The target was a PucR family transcriptional regulator from Limosilactobacillus reuteri.

Target sequence: MLKRKDGKELIDTICEFIKCNMSVNQTAHNLFVHRNTLNNRLLRIKKLFELDPKNTEDLFQLFIGYISFYYRQTL

Starting nanobody, numbered sequentially along the chain: QVQLVESGGGLVQPGGSLRLSCAASGSTSGIKIMGWYRQAPGEQRESVASMGRTGLTDYADSVKGRFTISRDNAKNTVALQMNSLKPEDTAVYYCHAVTLRGFIIDDYWGQGTQVTVSS

This is the structural model for those sequences.
């Protein structure tokens, strides 16, 4: 898989954001980044996937998409 | 593969304007983000402006209010209107595109175009 570092970073961000109940402050704390850095990553996710991670329905779709991609690799 | 070709750079006086253009060709169906980076001598390459397919934009603080990014998704082109140019805007400007296919992210860069703001 010819991926830049960003791909894993964005997946980790989605997962941590869910884990932290969509808290920007807690997610940034847990990922050891400044709040501005996290907001920039969330904006990048929104631009790439055309889904807003700060919207519950869209975040659910992002997570399901990730799960489907992951299980496709293991099947 | 995506190829990016920039145009519109040059020499301009402080306070002047330039419009940069970039066209993408090749496997363009996966392009989600198009934008512009710049690099001055001895500096790290920095993001200037970017736009997603739905029009969501982001600008560096140093260019807000002076630069405007625009995009034509059908033609796979992006442009940067640069107004009120300052000597600190002097840099090589690179067109940038990001593709997404599934969860695979790839970045593509143009060759760069020189912008020089000087008396």

All structures and binding effects here came from computation rather than measurement.

## Step 1: positions 100 and 107

With p.Leu100Trp + p.Asp107Glu applied, predicted binding fell sharply, so we kept the starting design. In the binder's CDR3, Leu100 had rested against the target's Leu48 and Phe49, while Asp107 formed a salt bridge with its Arg44. Tryptophan may have been too bulky, but the variant could not be placed reliably and neither replacement was tested alone.

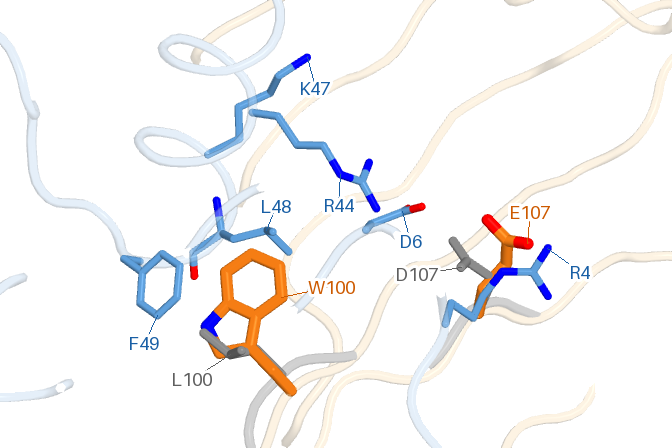
Here p.Leu100Trp + p.Asp107Glu is overlaid on the earlier pose near Arg44, Leu48 and Phe49, with old side chains gray, new ones orange and target residues blue. The close-ups each come from a single predicted structure, whose polar contacts are dashed; some don't hold up in repeat predictions, and the text doesn't count them.

## Step 2: position 52

In the p.Gly52Ser variant, the binder's modelled hold was stronger, and this became the working design. In CDR2, glycine had only grazed the target's Lys47, whereas serine settled against it. Filling that small gap apparently outweighed losing the binder's Ser50 hydrogen bond to target Lys47 and its Leu56 contact with target Leu43.

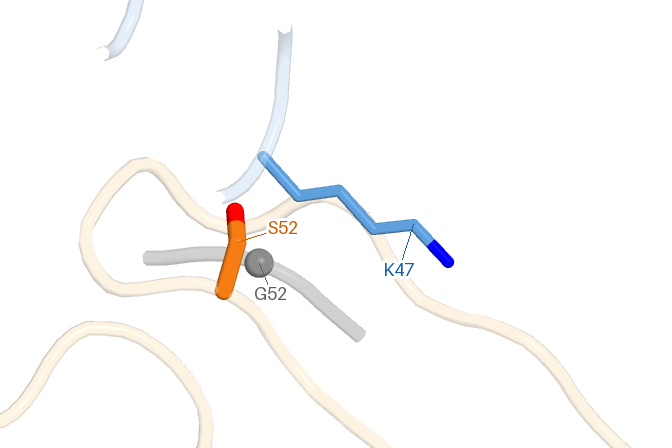
The p.Gly52Ser replacement appears beside target Lys47.

## Step 3: positions 30 and 32

The predicted consequence of p.Gly30Ser + p.Lys32Arg was preserved binding, and we did not adopt the pair. Neither residue at CDR1 position 30 engaged the target steadily. Arg32 still lay against the target's Leu48, exchanging lysine's salt bridge to target Glu50 for a hydrogen bond to the Leu48 backbone, perhaps an even trade.

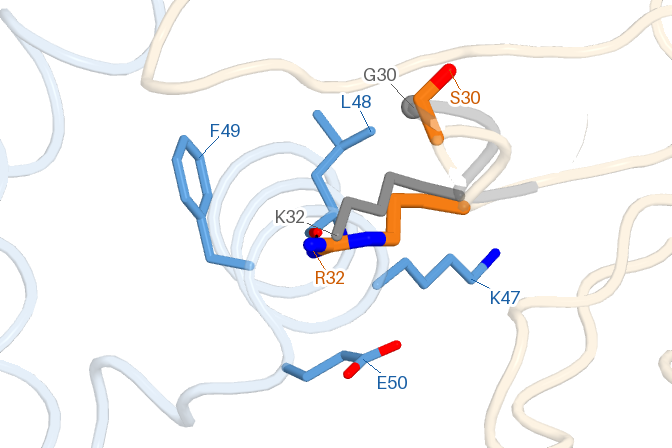
This view shows p.Gly30Ser + p.Lys32Arg with target Lys47, Leu48 and Glu50.

## Step 4: positions 103 and 107

The p.Phe103Trp + p.Asp107Phe variant was expected to bind far less avidly than the working design and was dropped. The binder's Phe103 had nestled among the target's Ile11, Phe49, Gly65, Tyr66 and Phe69, and its Asp107 had by then paired with target Lys5. No dependable pose emerged; crowding that hydrophobic pocket or removing the charge could have been responsible.

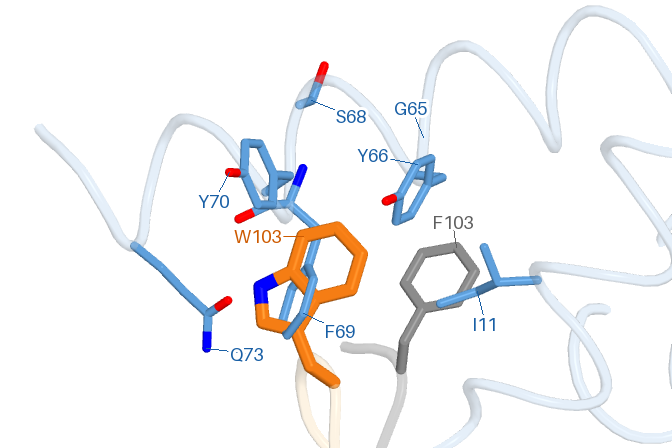
The p.Phe103Trp replacement is laid onto the earlier pose among target Ile11, Tyr66 and Phe69.

## Step 5: positions 53, 103 and 106

With p.Arg53Phe + p.Phe103Asn + p.Asp106Leu applied, computed binding was greatly reduced, and we moved on without them. The binder's Arg53 had formed a salt bridge with target Glu50, and its Asp106 had touched target Arg4. Polar asparagine seemed a poor substitute in Phe103's greasy pocket, though without a trustworthy pose we could not apportion blame.

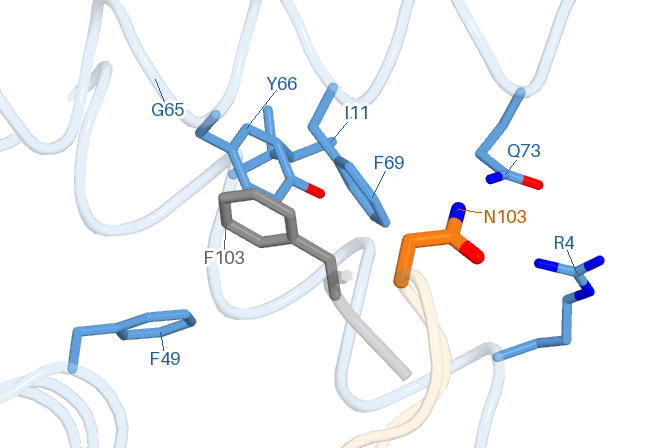
Here p.Phe103Asn appears with target Ile11, Phe49, Tyr66 and Phe69.

## Step 6: positions 32 and 106

In the p.Lys32Thr + p.Asp106Trp variant, the predicted hold was weaker, so the working design stood. The shorter Thr32 lost the salt bridge to target Glu50 and merely brushed target Lys47 and Leu48. Binder Ser52 also left Lys47. Trp106 spread across the target's Leu2, Lys3 and Arg4, and binder Arg53 settled against Glu50, apparently without compensating.

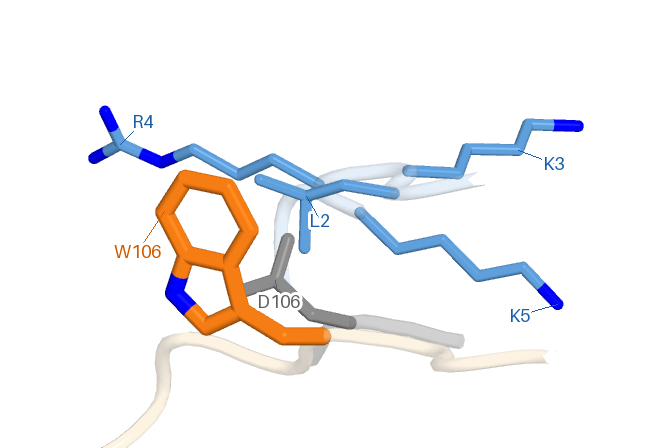
The p.Asp106Trp replacement is drawn with target Leu2, Lys3 and Arg4.

## Step 7: positions 53 and 58

The modelled consequence of p.Arg53Ser + p.Asp58Gly was severely weakened binding, and we discarded both. Serine could not reproduce the binder's Arg53 salt bridge to target Glu50. Asp58 had hardly reached target Lys47, but glycine there might have loosened CDR2. No reliable pose was available to check either idea.

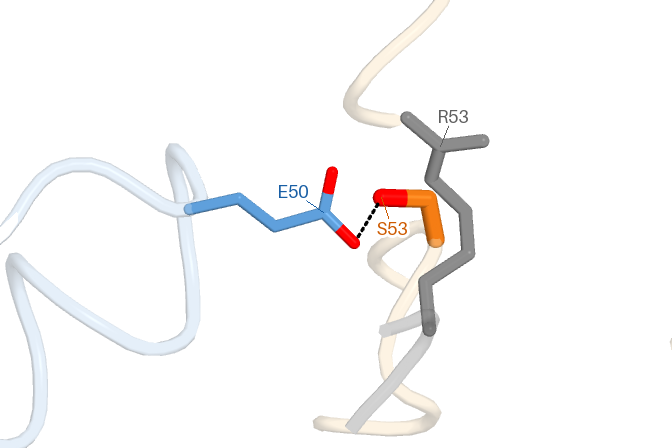
This close-up shows p.Arg53Ser with target Glu50.

## Step 8: position 105

The p.Ile105Phe variant was predicted to bind less avidly than the working design, so isoleucine stayed. It had leaned on the target's Leu48, and phenylalanine additionally reached target Asp6, Gly7, Leu10 and Phe49. The wider contact did not explain the decline, though the ring may have been too large to fit comfortably.

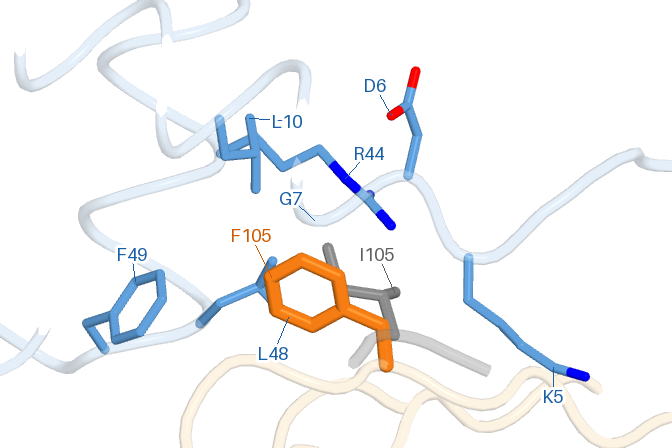
Here p.Ile105Phe sits among target Asp6, Gly7, Leu10, Leu48 and Phe49.

## Step 9: positions 32, 56 and 105

With p.Lys32Arg + p.Leu56Ile + p.Ile105Thr applied, computed binding was enhanced, and we carried all three forward. The binder's Arg32 and Thr105 still met target Leu48, and its Ile56 still met target Lys46 and Lys47.

Around them, salt bridges from binder positions 32 and 53 to target Glu50 gave way to hydrogen bonds from the Arg53 backbone and Thr54. Binder Ser50 regained its bond to Lys47. CDR2 may have seated better, but no single replacement could take the credit.

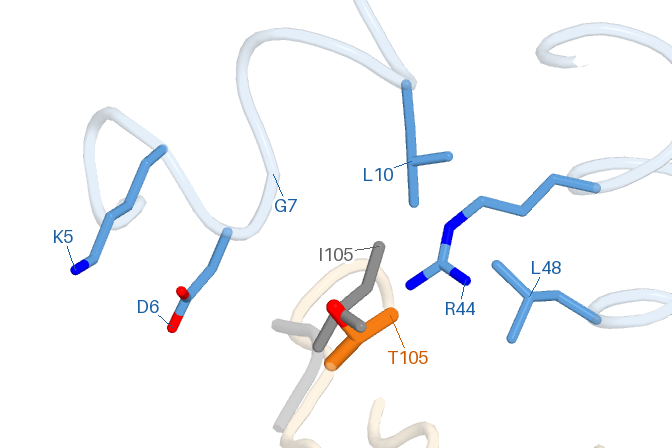
The p.Ile105Thr replacement is shown near target Leu10, Arg44 and Leu48.

## Step 10: position 106

In the p.Asp106His variant, the computed hold was essentially unchanged, and we retained aspartate. It had no lasting target contact in the working design, whereas histidine touched the target's Leu2 and Arg4. Those contacts, near the start of the target chain, seemed to add little.

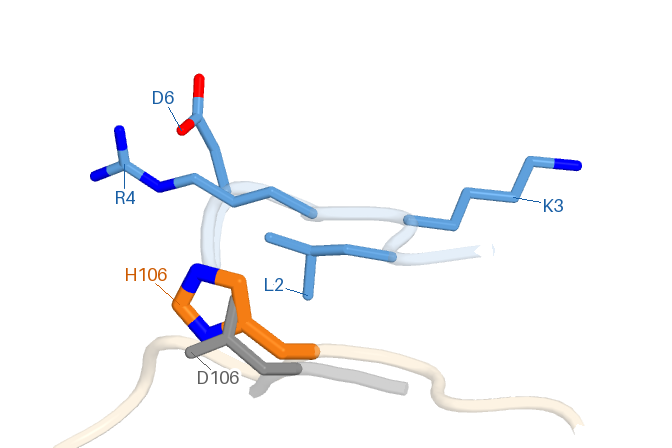
This view places p.Asp106His beside target Leu2 and Arg4.

## Step 11: positions 52, 54 and 105

The predicted consequence of p.Ser52Gly + p.Thr54Asn + p.Thr105Ile was much weaker binding, and none was kept. Gly52 gave up serine's packing against target Lys47 and its hydrogen bond to target Glu50. Asn54 still touched Glu50 but bonded to the target's Lys46 backbone instead, while Ile105 stayed against target Leu48.

Binder Arg53 traded its backbone bond to Glu50 for a salt bridge, binder Asp58 lost its pairing with Lys47, and binder Asp107 approached the like-charged target Asp6. The unravelling of CDR2's hydrogen bonds was a plausible cause.

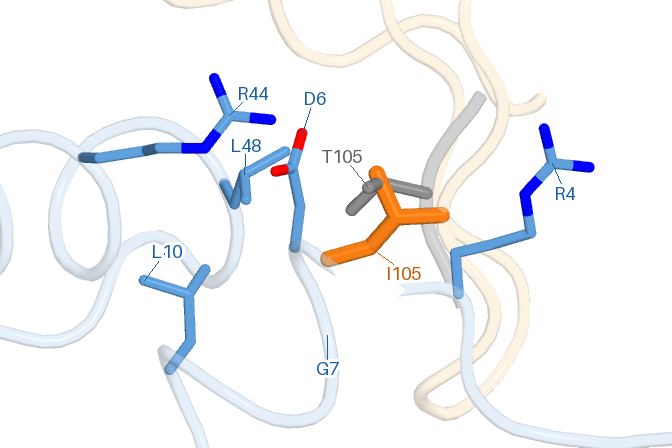
Here p.Thr105Ile appears with target Asp6, Leu10 and Leu48.

## Step 12: position 52

The p.Ser52Tyr variant was expected to bind far less avidly than the working design, so serine remained. Tyrosine still touched target Lys47 but lost the hydrogen bond to target Glu50. The binder's Ile33 and Ser50 came away from Lys47, and its Arg32 from target Leu48, although binder Arg53 regained its salt bridge. The large ring probably wedged the surfaces apart.

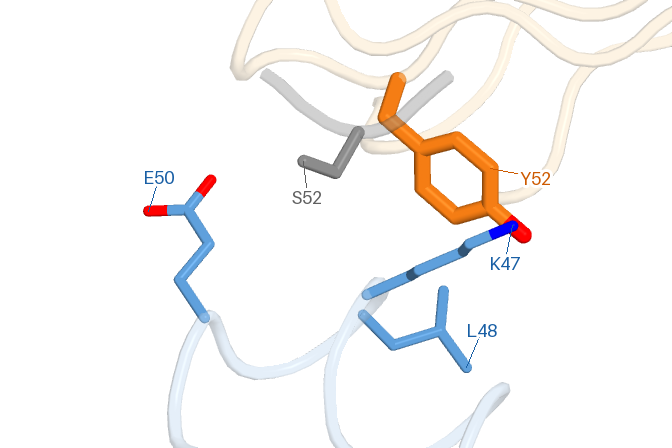
The p.Ser52Tyr replacement is drawn with target Lys47, Leu48 and Glu50.

## Step 13: positions 58, 106 and 107

With p.Asp58Glu + p.Asp106Arg + p.Asp107His applied, modelled binding dropped steeply, and the working design stood. Glu58 preserved aspartate's contact with target Leu43 and salt bridge to target Lys47, while Arg106 found no steady partner. His107 exchanged a glancing contact with target Arg44 for packing against target Lys3 and a hydrogen bond to target Asp6.

Those local changes hardly explained the decline. More suggestively, binder Arg53 and Thr54 each lost a hydrogen bond to target Glu50, even as the Arg53 salt bridge returned.

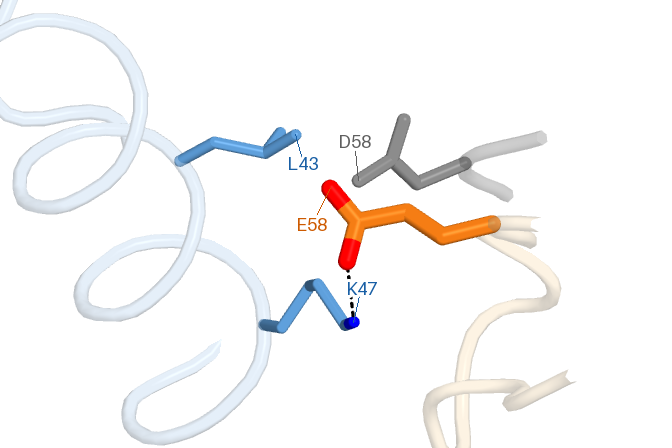
This close-up shows p.Asp58Glu with target Leu43 and Lys47.

## Step 14: positions 52, 102 and 104

In the p.Ser52Tyr + p.Gly102Ala + p.Ile104Met variant, the predicted hold was far weaker, and we set it aside. The binder's Gly102 had skimmed target Phe49 and Phe69, and its Ile104 had lain against target Asp6 and Phe69. No convincing pose emerged, but Tyr52 had been damaging alone, so we learned little about the other replacements.

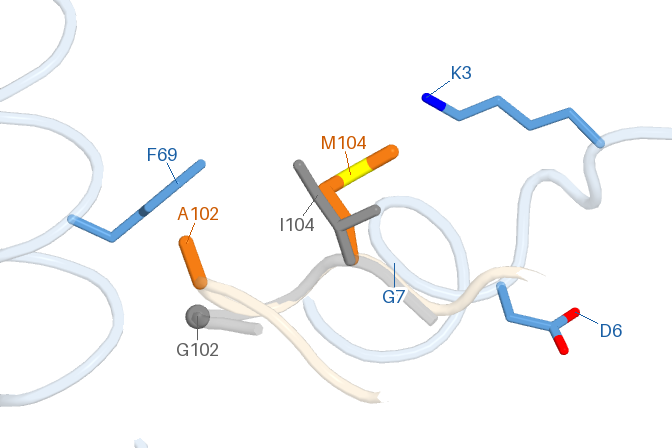
Here p.Gly102Ala + p.Ile104Met appears near target Asp6 and Phe69.

## Step 15: positions 52, 103 and 105

The computed consequence of p.Ser52His + p.Phe103Lys + p.Thr105Leu was greatly weakened binding, so these were dropped. Histidine put a ring where serine had fitted against target Lys47, lysine brought charge to the hydrophobic pocket, and leucine enlarged the side chain facing target Leu48. The pose was too uncertain to separate their effects.

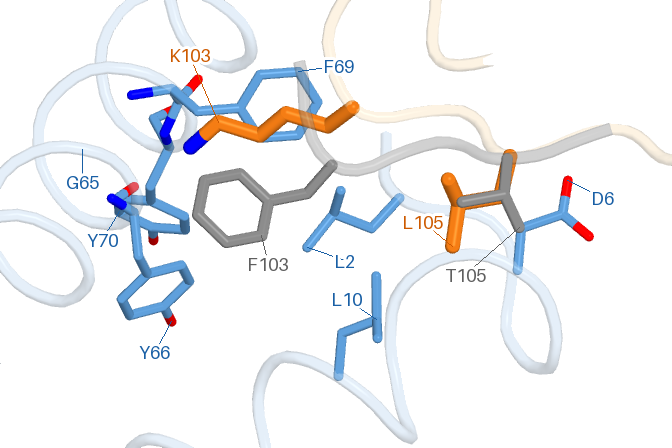
The p.Phe103Lys + p.Thr105Leu replacements are overlaid on the earlier pose near target Leu10, Tyr66 and Phe69.

## Step 16: positions 50 and 101

The p.Ser50Gly + p.Arg101Ile variant was predicted to bind less avidly than the working design and was not adopted. Glycine removed the binder's hydroxyl that had bonded to target Lys47, and Ile101 lost arginine's faint contact with target Phe69. The hydrogen bond seemed the costlier loss, although neither replacement was isolated.

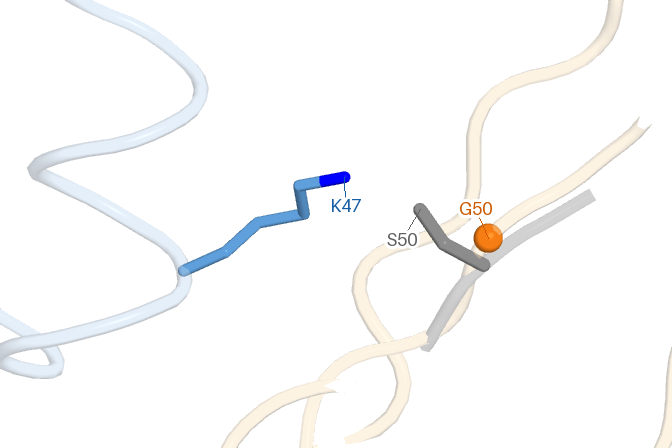
This view shows p.Ser50Gly beside target Lys47.

## Step 17: positions 54 and 104

With p.Thr54Ser + p.Ile104Tyr applied, predicted binding was enhanced, and we kept both. Ser54 shed threonine's packing against target Glu50 but preserved the hydrogen bonds. Tyr104 left target Asp6, stayed against target Phe69, reached the target's Leu2, Lys3 and Arg4, and hydrogen-bonded to its Gln73. A ring with a polar tip plausibly suited this mixed surface, though the gain belonged to the pair.

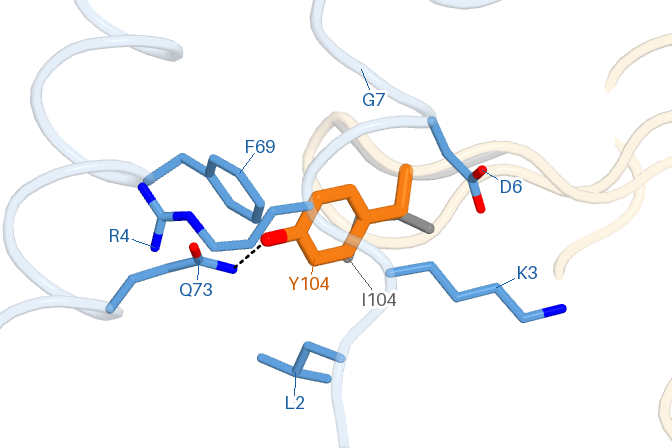
The p.Ile104Tyr replacement appears among target Leu2, Lys3, Arg4, Phe69 and Gln73.

## What the predictions favored

The best design carried p.Lys32Arg + p.Gly52Ser + p.Thr54Ser + p.Leu56Ile + p.Ile104Tyr + p.Ile105Thr. It was predicted to bind far better than the starting nanobody, with a confidently modelled interface.

Final sequence: QVQLVESGGGLVQPGGSLRLSCAASGSTSGIRIMGWYRQAPGEQRESVASMSRSGITDYADSVKGRFTISRDNAKNTVALQMNSLKPEDTAVYYCHAVTLRGFYTDDYWGQGTQVTVSS

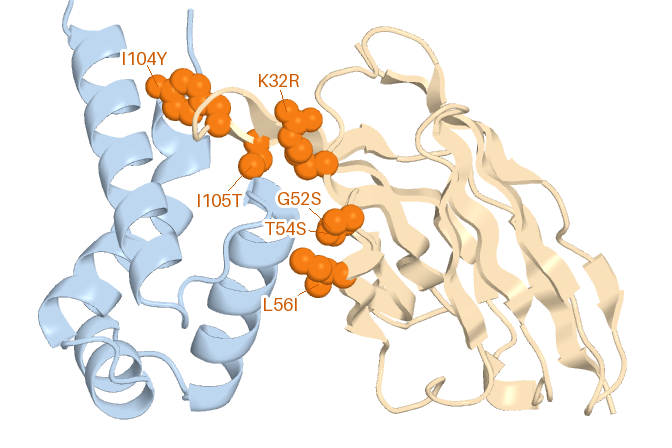
The final complex shows the target in pale blue, the binder in pale orange and the changed side chains as orange spheres.

The predictions favored a hydrophobic center, with binder Phe103 in the pocket around target Phe49, Tyr66 and Phe69, and binder Arg32, Ile33, Leu100 and Thr105 covering target Leu48. Beside it, they favored small hydroxyl side chains at binder positions 50, 52 and 54, bonding to target Lys47 and Glu50. Binder Ile56 lay along target Lys46 and Lys47, an acid at 58 paired with Lys47, and tyrosine at 104 reached target Gln73.

They disfavored bulky rings at binder positions 52 and 105, and every combination that replaced Leu100, Phe103 or Arg53. Extra contacts from position 106 brought no evident gain, although Asp106 ended near the like-charged target Asp6. Above all, they favored keeping the pocket filled and the hydrogen bonds around target Glu50 intact.